Biochemist: How does a small helical binder grip a patch of exposed greasy side chains, aromatic rings and bare backbone, with a positive charge at its edge? That is the problem posed by this lipoyl-binding domain-containing protein from Planctomycetota.

The target is: MTREILTLRVRREGEHVLVEAPSVGHFTESVAPGGALLAGAKAGVLITLGRAFDLVVPEGVAGVVDGPVHERVHAPVGYGTLLYRLRPLEGASAAQASAAAQESKGAPTFRSPSAGRFWHRAAPGEPALAKAGDVIEAGKPLGLIEVMKTFTLVTYQPTGGLPARARIVRVLASDGAEVAEKAPLFELEPA

The starting binder is: MSDRRMDEIIEELLGFVDEILPDFSNEQVINQARHAVAFFEEEDQEELIRRFRRRLREFRAAR

Predicted complex (target, then binder):
């Protein structure tokens, strides 16, 4: 079973981040108060128009769920309905625990073929070459690596046990980030 | 997309009006629908919204 992905809407209100439904539908598999949400993490499922979408936390967002409590198993929601209020993460130990849990899962991960600066898009103003939810096969352009003013296209190469056909679960490296060789770029699942 | 599939989608959207959006204006409901159909091909999105707008007026006139 392959689920598609929708990125959650966010807006900031003081120190809190408000996480809102991206579409009308039924919301399930909510994260309870006290749970941490990090960029790229699944934060529930939206069921709409005959499809089920994993709801994914957008890049640049992190926090601990401060509410609301979702008592219904399948809650009706509309575009913009508040799903979570996030308070800031406390201390390095919460961040370290979250990072360690992600590393220990062993999910298929596409890693950078070289060190350099990773770019999501070919030029400013263009759409990203690959995003969460995309299905990829060998040769699919995923981004660019810049080394000493030379830009190299990064294409999907399903070596090292990676699935021949995969869905991008989330983008792990930020646009413009310096990455080391083998740094994680994309978390995958078999498609 | 087939006419049957479009009709199924529109019936589901109309169901959301009763359950989730009963106090929303027609334009607010249409905006909700636009976000919901955004994962379909652009041609289908345009046709779905056109049909849904018509069906919404009929739906609310009967209520």
């Amino acid at each position: 079973m392959t689920r598609e992905i929708l990125t959650l809407r966010v807006r900031r209100e003081g120190e809190h981040v408000l996480v809102e439904a991206p579409s009308v539908g039924h919301f399930t598999e909510s994260v309870a108060p006290g749970g941490a949400l990090l960029a790229g993490a699944k934060a529930g499922v939206l069921i709409t128009l005959g499809r089920a979408f994993d709801l994914v936390v957008p890049e640049g967002v992190a926090g601990v769920v401060d509410g609301p409590v979702h008592e219904r198993v399948h809650a009706p929601v509309g575009y913009g309905t508040l799903l979570y209020r996030l308070r800031p993460l406390e201390g390095a130990s919460a961040a370290q625990a979250s990072a360690a849990a992600q590393e220990s899962k062993g999910a298929p991960t596409f890693r950078s073929p070289s060190a350099g600066r990773f770019w999501h898009r070919a030029a400013p103003g263009e759409p990203a070459l690959a995003k969460a939810g995309d299905v990829i096969e060998a040769g699919k352009p995923l981004g660019l690596i810049e080394v000493m003013k030379t830009f190299t296209l990064v294409t999907y190469q399903p070596t090292g046990g990676l699935p021949a056909r995969a869905r991008i679960v989330r983008v792990l490296a930020s646009d413009g980030a310096e990455v080391a060789e083998k740094a994680p770029l994309f978390e995958l699942e078999p498609a | 997309m087939s006419d049957r599939r479009m009709d199924e989608i529109i019936e589901e959207l109309l169901g959301f009006v009763d359950e989730i959006l009963p106090d929303f204006s027609n334009e607010q409901v249409i905006n909700q629908a636009r976000h919901a159909v955004a994962f379909f091909e652009e041609e289908d999105q345009e046709e779905l919204i056109r049909r849904f707008r018509r069906r919404l007026r009929e739906f609310r006139a009967a209520r």

Structural biologist: Every structure and binding verdict here comes from computation, not from measurement.

Biochemist: The first candidate changes the binder's phenylalanine 16 to tyrosine and glutamine 32 to isoleucine. What happens?

Structural biologist: Phe16 rests on the target's Val24 and Gly25, while Gln32 lies against its Gly78 and Tyr79, hydrogen-bonding to the Tyr79 backbone. The pair is predicted to be harmful, and no reliable pose emerges. Isoleucine cannot make that bond, though either swap could be responsible.

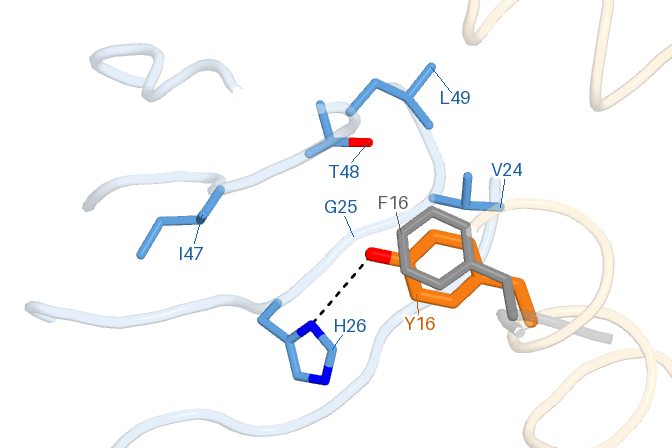
Phenylalanine 16 to tyrosine near target Val24 and Gly25, with old side chains gray, new ones orange and target residues blue. These views use one predicted model apiece and draw its polar contacts as dashes; the text counts only contacts that most of the models share.

Biochemist: What about phenylalanine 24 to methionine with phenylalanine 39 to arginine?

Structural biologist: The binder's Phe24 has no steady contact; Phe39 touches target Leu49, Arg51 and Phe53. This ranks higher and becomes the running best. Met24 stays uninvolved, and Arg39 meets Phe53 but sits near the like-charged Arg51, so the contacts don't explain the gain.

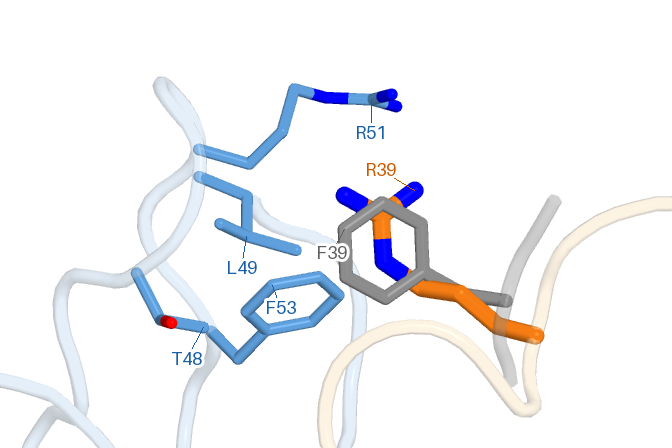
Phenylalanine 39 to arginine beside target Leu49, Arg51 and Phe53.

Biochemist: And glutamate 19 to threonine, isoleucine 20 to leucine and histidine 35 to isoleucine?

Structural biologist: On the target, Glu19 hydrogen-bonds to His26 and touches Pro76, Ile20 covers Val24, Pro76 and Val77, and His35 leans on Tyr79. Computed binding goes down. Ile35 keeps Tyr79 and adds target Ser23, but Thr19 loses its contacts and Leu20 lets go of Val24. Either loss might matter.

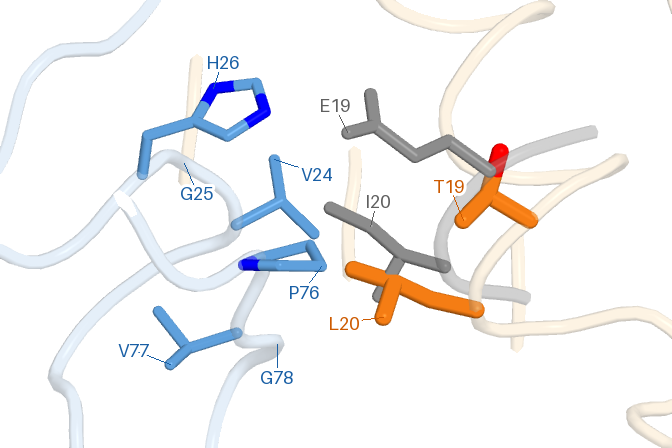
Isoleucine 20 to leucine and glutamate 19 to threonine near target Val24, His26 and Pro76.

Biochemist: Glutamate 8 to arginine, together with arginine 39 to isoleucine?

Structural biologist: Glu8 has no lasting contact, and Arg39 sits by the target's Phe53 and Arg51. The candidate is predicted to bind more tightly, so both swaps stay. Arg8 finds no partner, while Ile39 nestles against target Leu49, Arg51 and Phe53. Trading charge repulsion for hydrophobic contact plausibly helps, though that swap isn't isolated.

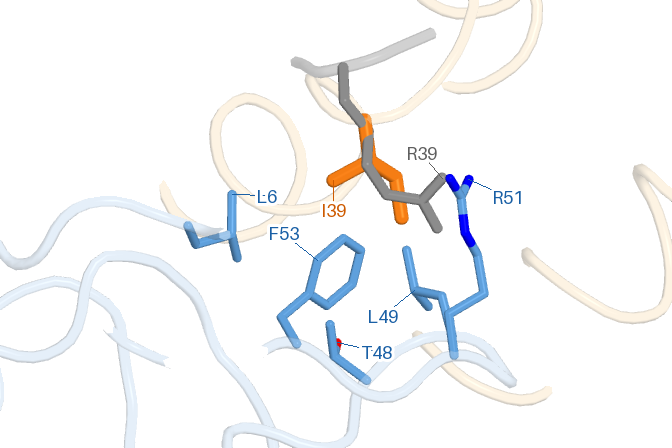
Arginine 39 to isoleucine among target Leu49, Arg51 and Phe53.

Biochemist: How do glutamate 19 to aspartate and leucine 21 to glutamine fare?

Structural biologist: Glu19 bonds to target His26, and Leu21 grazes target Val24. The predicted effect is strongly negative. Asp19 touches Pro76 but loses the hydrogen bond, perhaps because it is a carbon shorter. Gln21 has no steady contact and may share the blame.

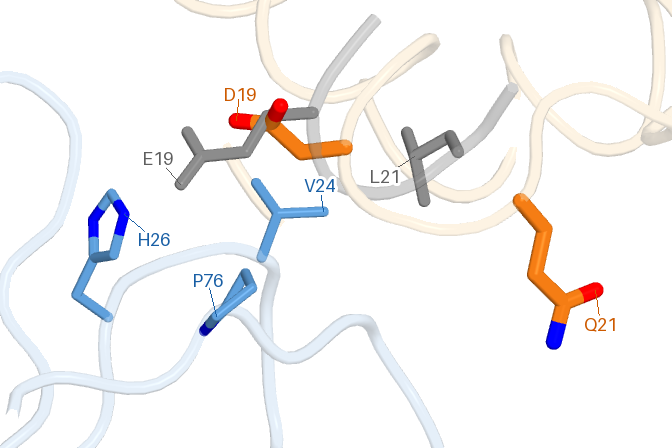
Glutamate 19 to aspartate and leucine 21 to glutamine near target Val24, His26 and Pro76.

Biochemist: Phenylalanine 40 to asparagine, alone?

Structural biologist: Phe40, in a binder loop, contacts target Leu49. The swap is predicted to be harmless but no improvement, and isn't kept. Asn40 touches Leu49 and Phe53, and its backbone hydrogen-bonds to Arg51, while Ile39 trades Arg51 for Ser23. Gains and losses may cancel.

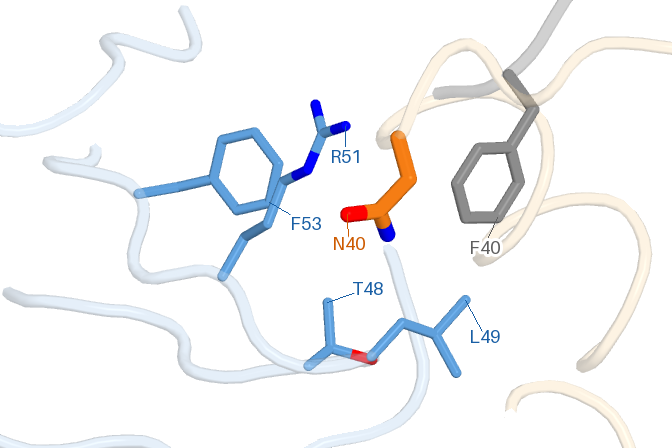
Phenylalanine 40 to asparagine near target Leu49, Arg51 and Phe53, with the old binder laid onto the new pose.

Biochemist: What does isoleucine 20 to phenylalanine do?

Structural biologist: Ile20, on the first helix, sits against the target's Val24, Pro76 and Val77. The candidate ranks lower. Phe20 reaches the same residues, so I suspect shape: a flat ring may fit less snugly than a compact, branched chain.

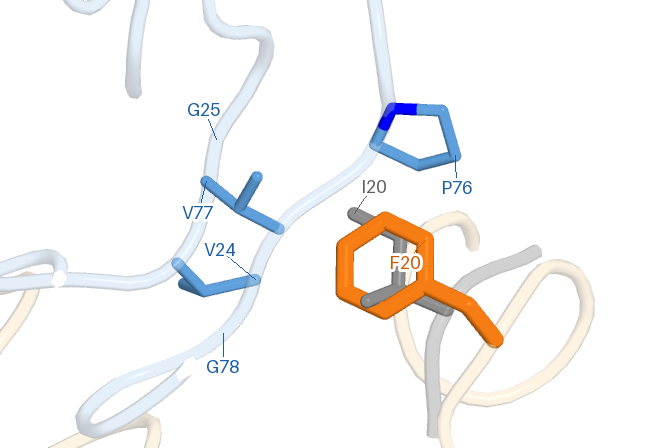
Isoleucine 20 to phenylalanine against target Val24, Pro76 and Val77.

Biochemist: And asparagine 31 to glutamate, isoleucine 39 to phenylalanine and phenylalanine 40 to tyrosine?

Structural biologist: Asn31 brushes target Tyr79, Ile39 contacts Leu49, Arg51 and Phe53, and Phe40 meets Leu49. Together the swaps are predicted to weaken binding. Glu31 loses touch, Phe39 exchanges Leu49 for target Leu6, and Tyr40 only skims Leu49 and Arg51. Looser packing around Leu49 may contribute, but the effects can't be separated.

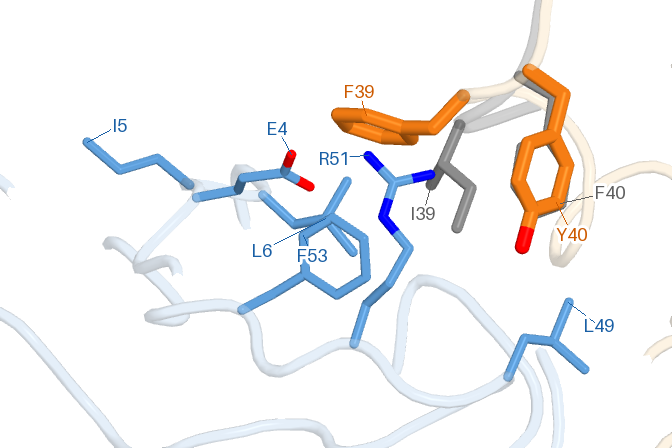
Isoleucine 39 to phenylalanine and phenylalanine 40 to tyrosine near target Leu6, Leu49, Arg51 and Phe53.

Biochemist: Proline 22 to glutamate?

Structural biologist: The binder's Pro22 lies in a loop, with no steady target contact. Computed binding goes up, making this the running best. Glu22 has no partner either, so contacts offer no explanation; a change in loop flexibility or overall charge is conceivable.

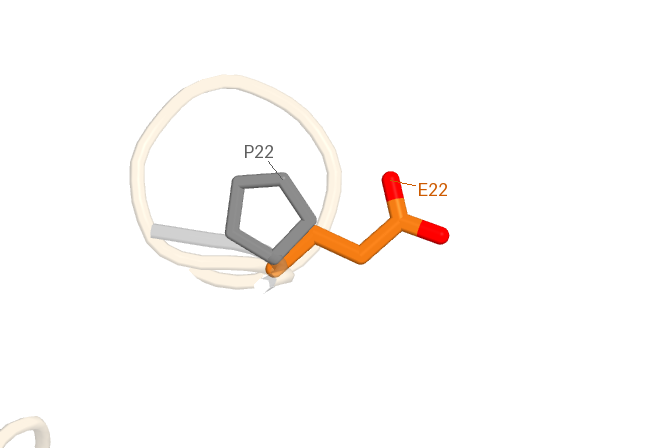
Proline 22 to glutamate, with no target residue close enough to draw.

Biochemist: Suppose we take alanine 36 to tryptophan and isoleucine 39 to lysine?

Structural biologist: Ala36 lightly touches the target's Ser23, Val24 and Leu49; Ile39 lies on Leu49, Arg51 and Phe53. This ranks far lower, without a trustworthy pose. Tryptophan may be too bulky here. Lysine could repel Arg51, although arginine at this position appeared in an improved candidate.

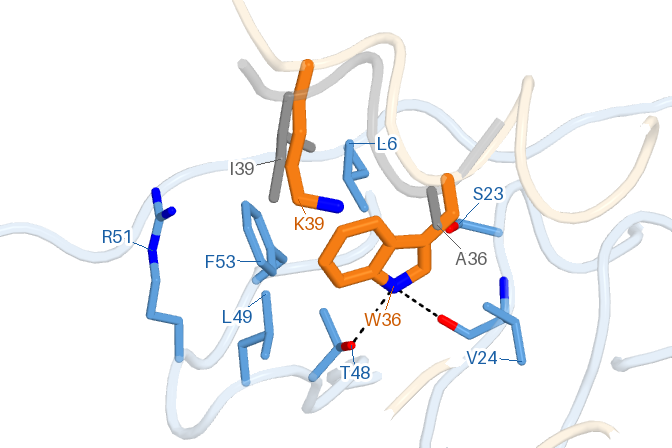
Alanine 36 to tryptophan and isoleucine 39 to lysine near target Val24, Leu49 and Arg51.

Biochemist: What about alanine 36 to valine and isoleucine 39 to glutamate?

Structural biologist: From those same starting contacts, the predicted effect is severely negative, and the pose is again uncertain. Glutamate might have paired with target Arg51, yet nothing supports that. Perhaps even valine crowds position 36, or charge disrupts the packing at 39.

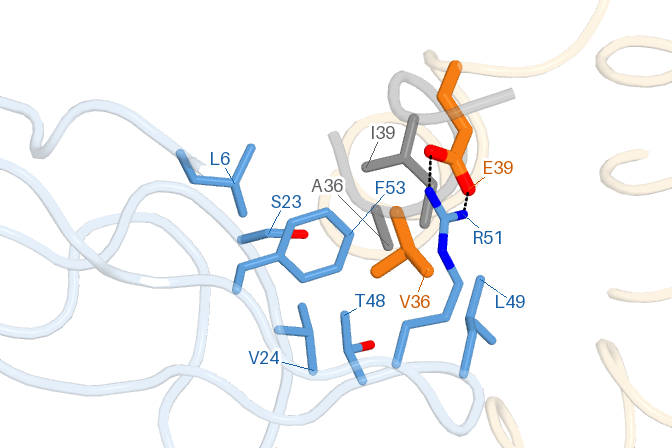
Isoleucine 39 to glutamate and alanine 36 to valine near target Val24, Leu49 and Arg51.

Biochemist: Isoleucine 20 to methionine?

Structural biologist: Ile20 still rests on target Val24, Pro76 and Val77. The swap is predicted to be harmful. Met20 keeps those neighbors, so, as with phenylalanine, being hydrophobic seems insufficient. Isoleucine's stiffer, branched shape probably fits better.

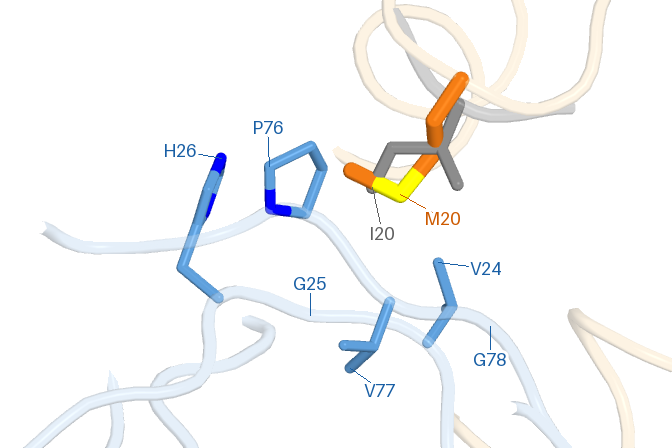
Isoleucine 20 to methionine against target Val24, Pro76 and Val77.

Biochemist: And aspartate 7 to glutamate?

Structural biologist: Asp7 makes no regular contact with the target. Computed binding is essentially unchanged, and the running best stands. Glu7 keeps the charge and stays off the interface, which probably explains it, though Ile39 slips off target Leu49.

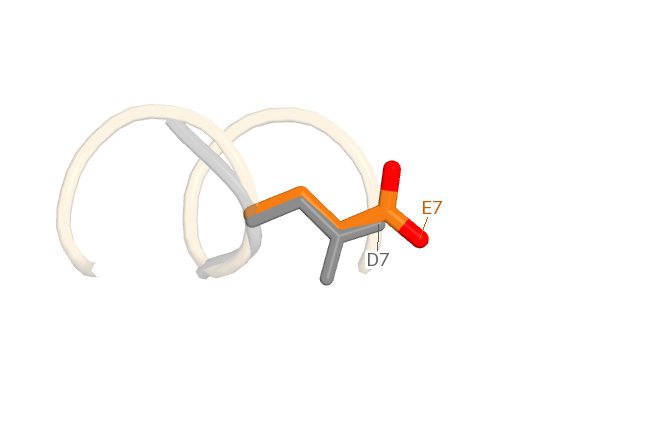
Aspartate 7 to glutamate, with no target residue near enough to show.

Biochemist: How about glutamate 11 to arginine, aspartate 18 to glutamate and phenylalanine 40 to tyrosine?

Structural biologist: Of these, only Phe40 steadily touches the target, at Leu49. The candidate ranks higher, and all three swaps carry forward. Arg11 and Glu18 remain unengaged, Tyr40 skims Leu49 and Arg51, and the binder's Phe16 picks up Leu49 as Ile39 releases it. The cause is unclear, especially since Tyr40 also appeared in a lower-ranked candidate.

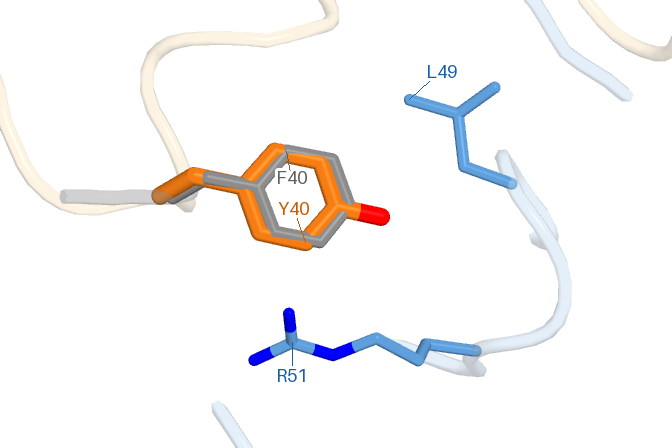
Phenylalanine 40 to tyrosine beside target Leu49 and Arg51.

Biochemist: Glutamine 32 to methionine with isoleucine 39 to leucine?

Structural biologist: Gln32 contacts target Gly78 and Tyr79, bonding to the latter's backbone; Ile39 touches Arg51 and Phe53. The candidate is predicted to bind much more weakly, with no dependable pose. Methionine, like isoleucine earlier, cannot replace that hydrogen bond, although Leu39 may contribute too.

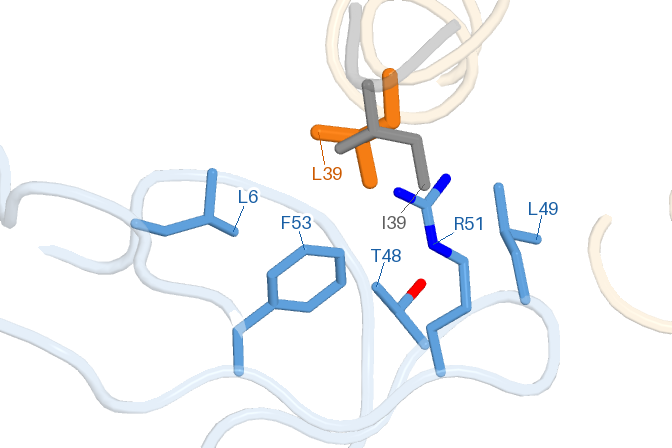
Isoleucine 39 to leucine near target Arg51 and Phe53.

Biochemist: Which design comes out on top?

Structural biologist: The one carrying Arg8, Arg11, Glu18, Glu22, Met24, Ile39 and Tyr40. It ranks far higher than the start, with a confidently predicted interface.

Its sequence is: MSDRRMDRIIRELLGFVEEILEDMSNEQVINQARHAVAIYEEEDQEELIRRFRRRLREFRAAR

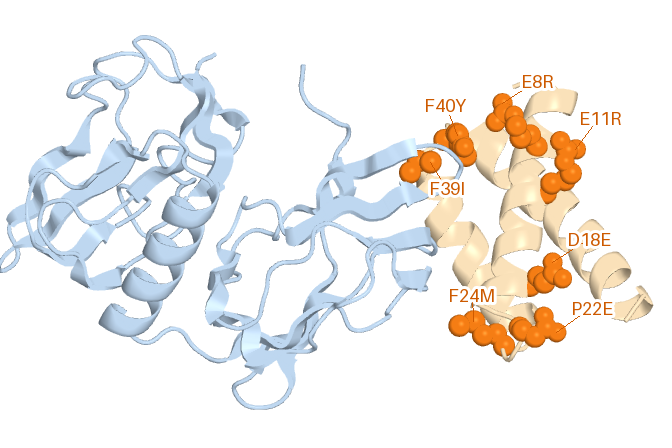
The final complex, target pale blue and binder pale orange, with side chains that differ from the start as orange spheres.

Biochemist: So what does this target want from a binder?

Structural biologist: The predictions favor hydrophobic packing flanked by hydrogen bonds. The binder's Ile9, Glu12, Leu13 and Phe16 gather around target Leu49, with Phe16 also covering Val24, Gly25 and Thr48. Ile20 meets target Val24 and Pro76, Leu21 adds to the Val24 contact, and Ile39 lies on Arg51 and Phe53. The polar links run from binder Glu12 to the target's Gly50 backbone, Glu19 to His26, and Gln32 and His35 to Tyr79. Position 40 is more forgiving, and changes away from the interface can matter.

The clearest thing to avoid is replacing Ile20 with phenylalanine or methionine. More tentatively, because those swaps came in combinations, the predictions favor keeping a long acidic side chain at 19, a hydrogen-bonding amide at 32, a small alanine at 36 and isoleucine at 39.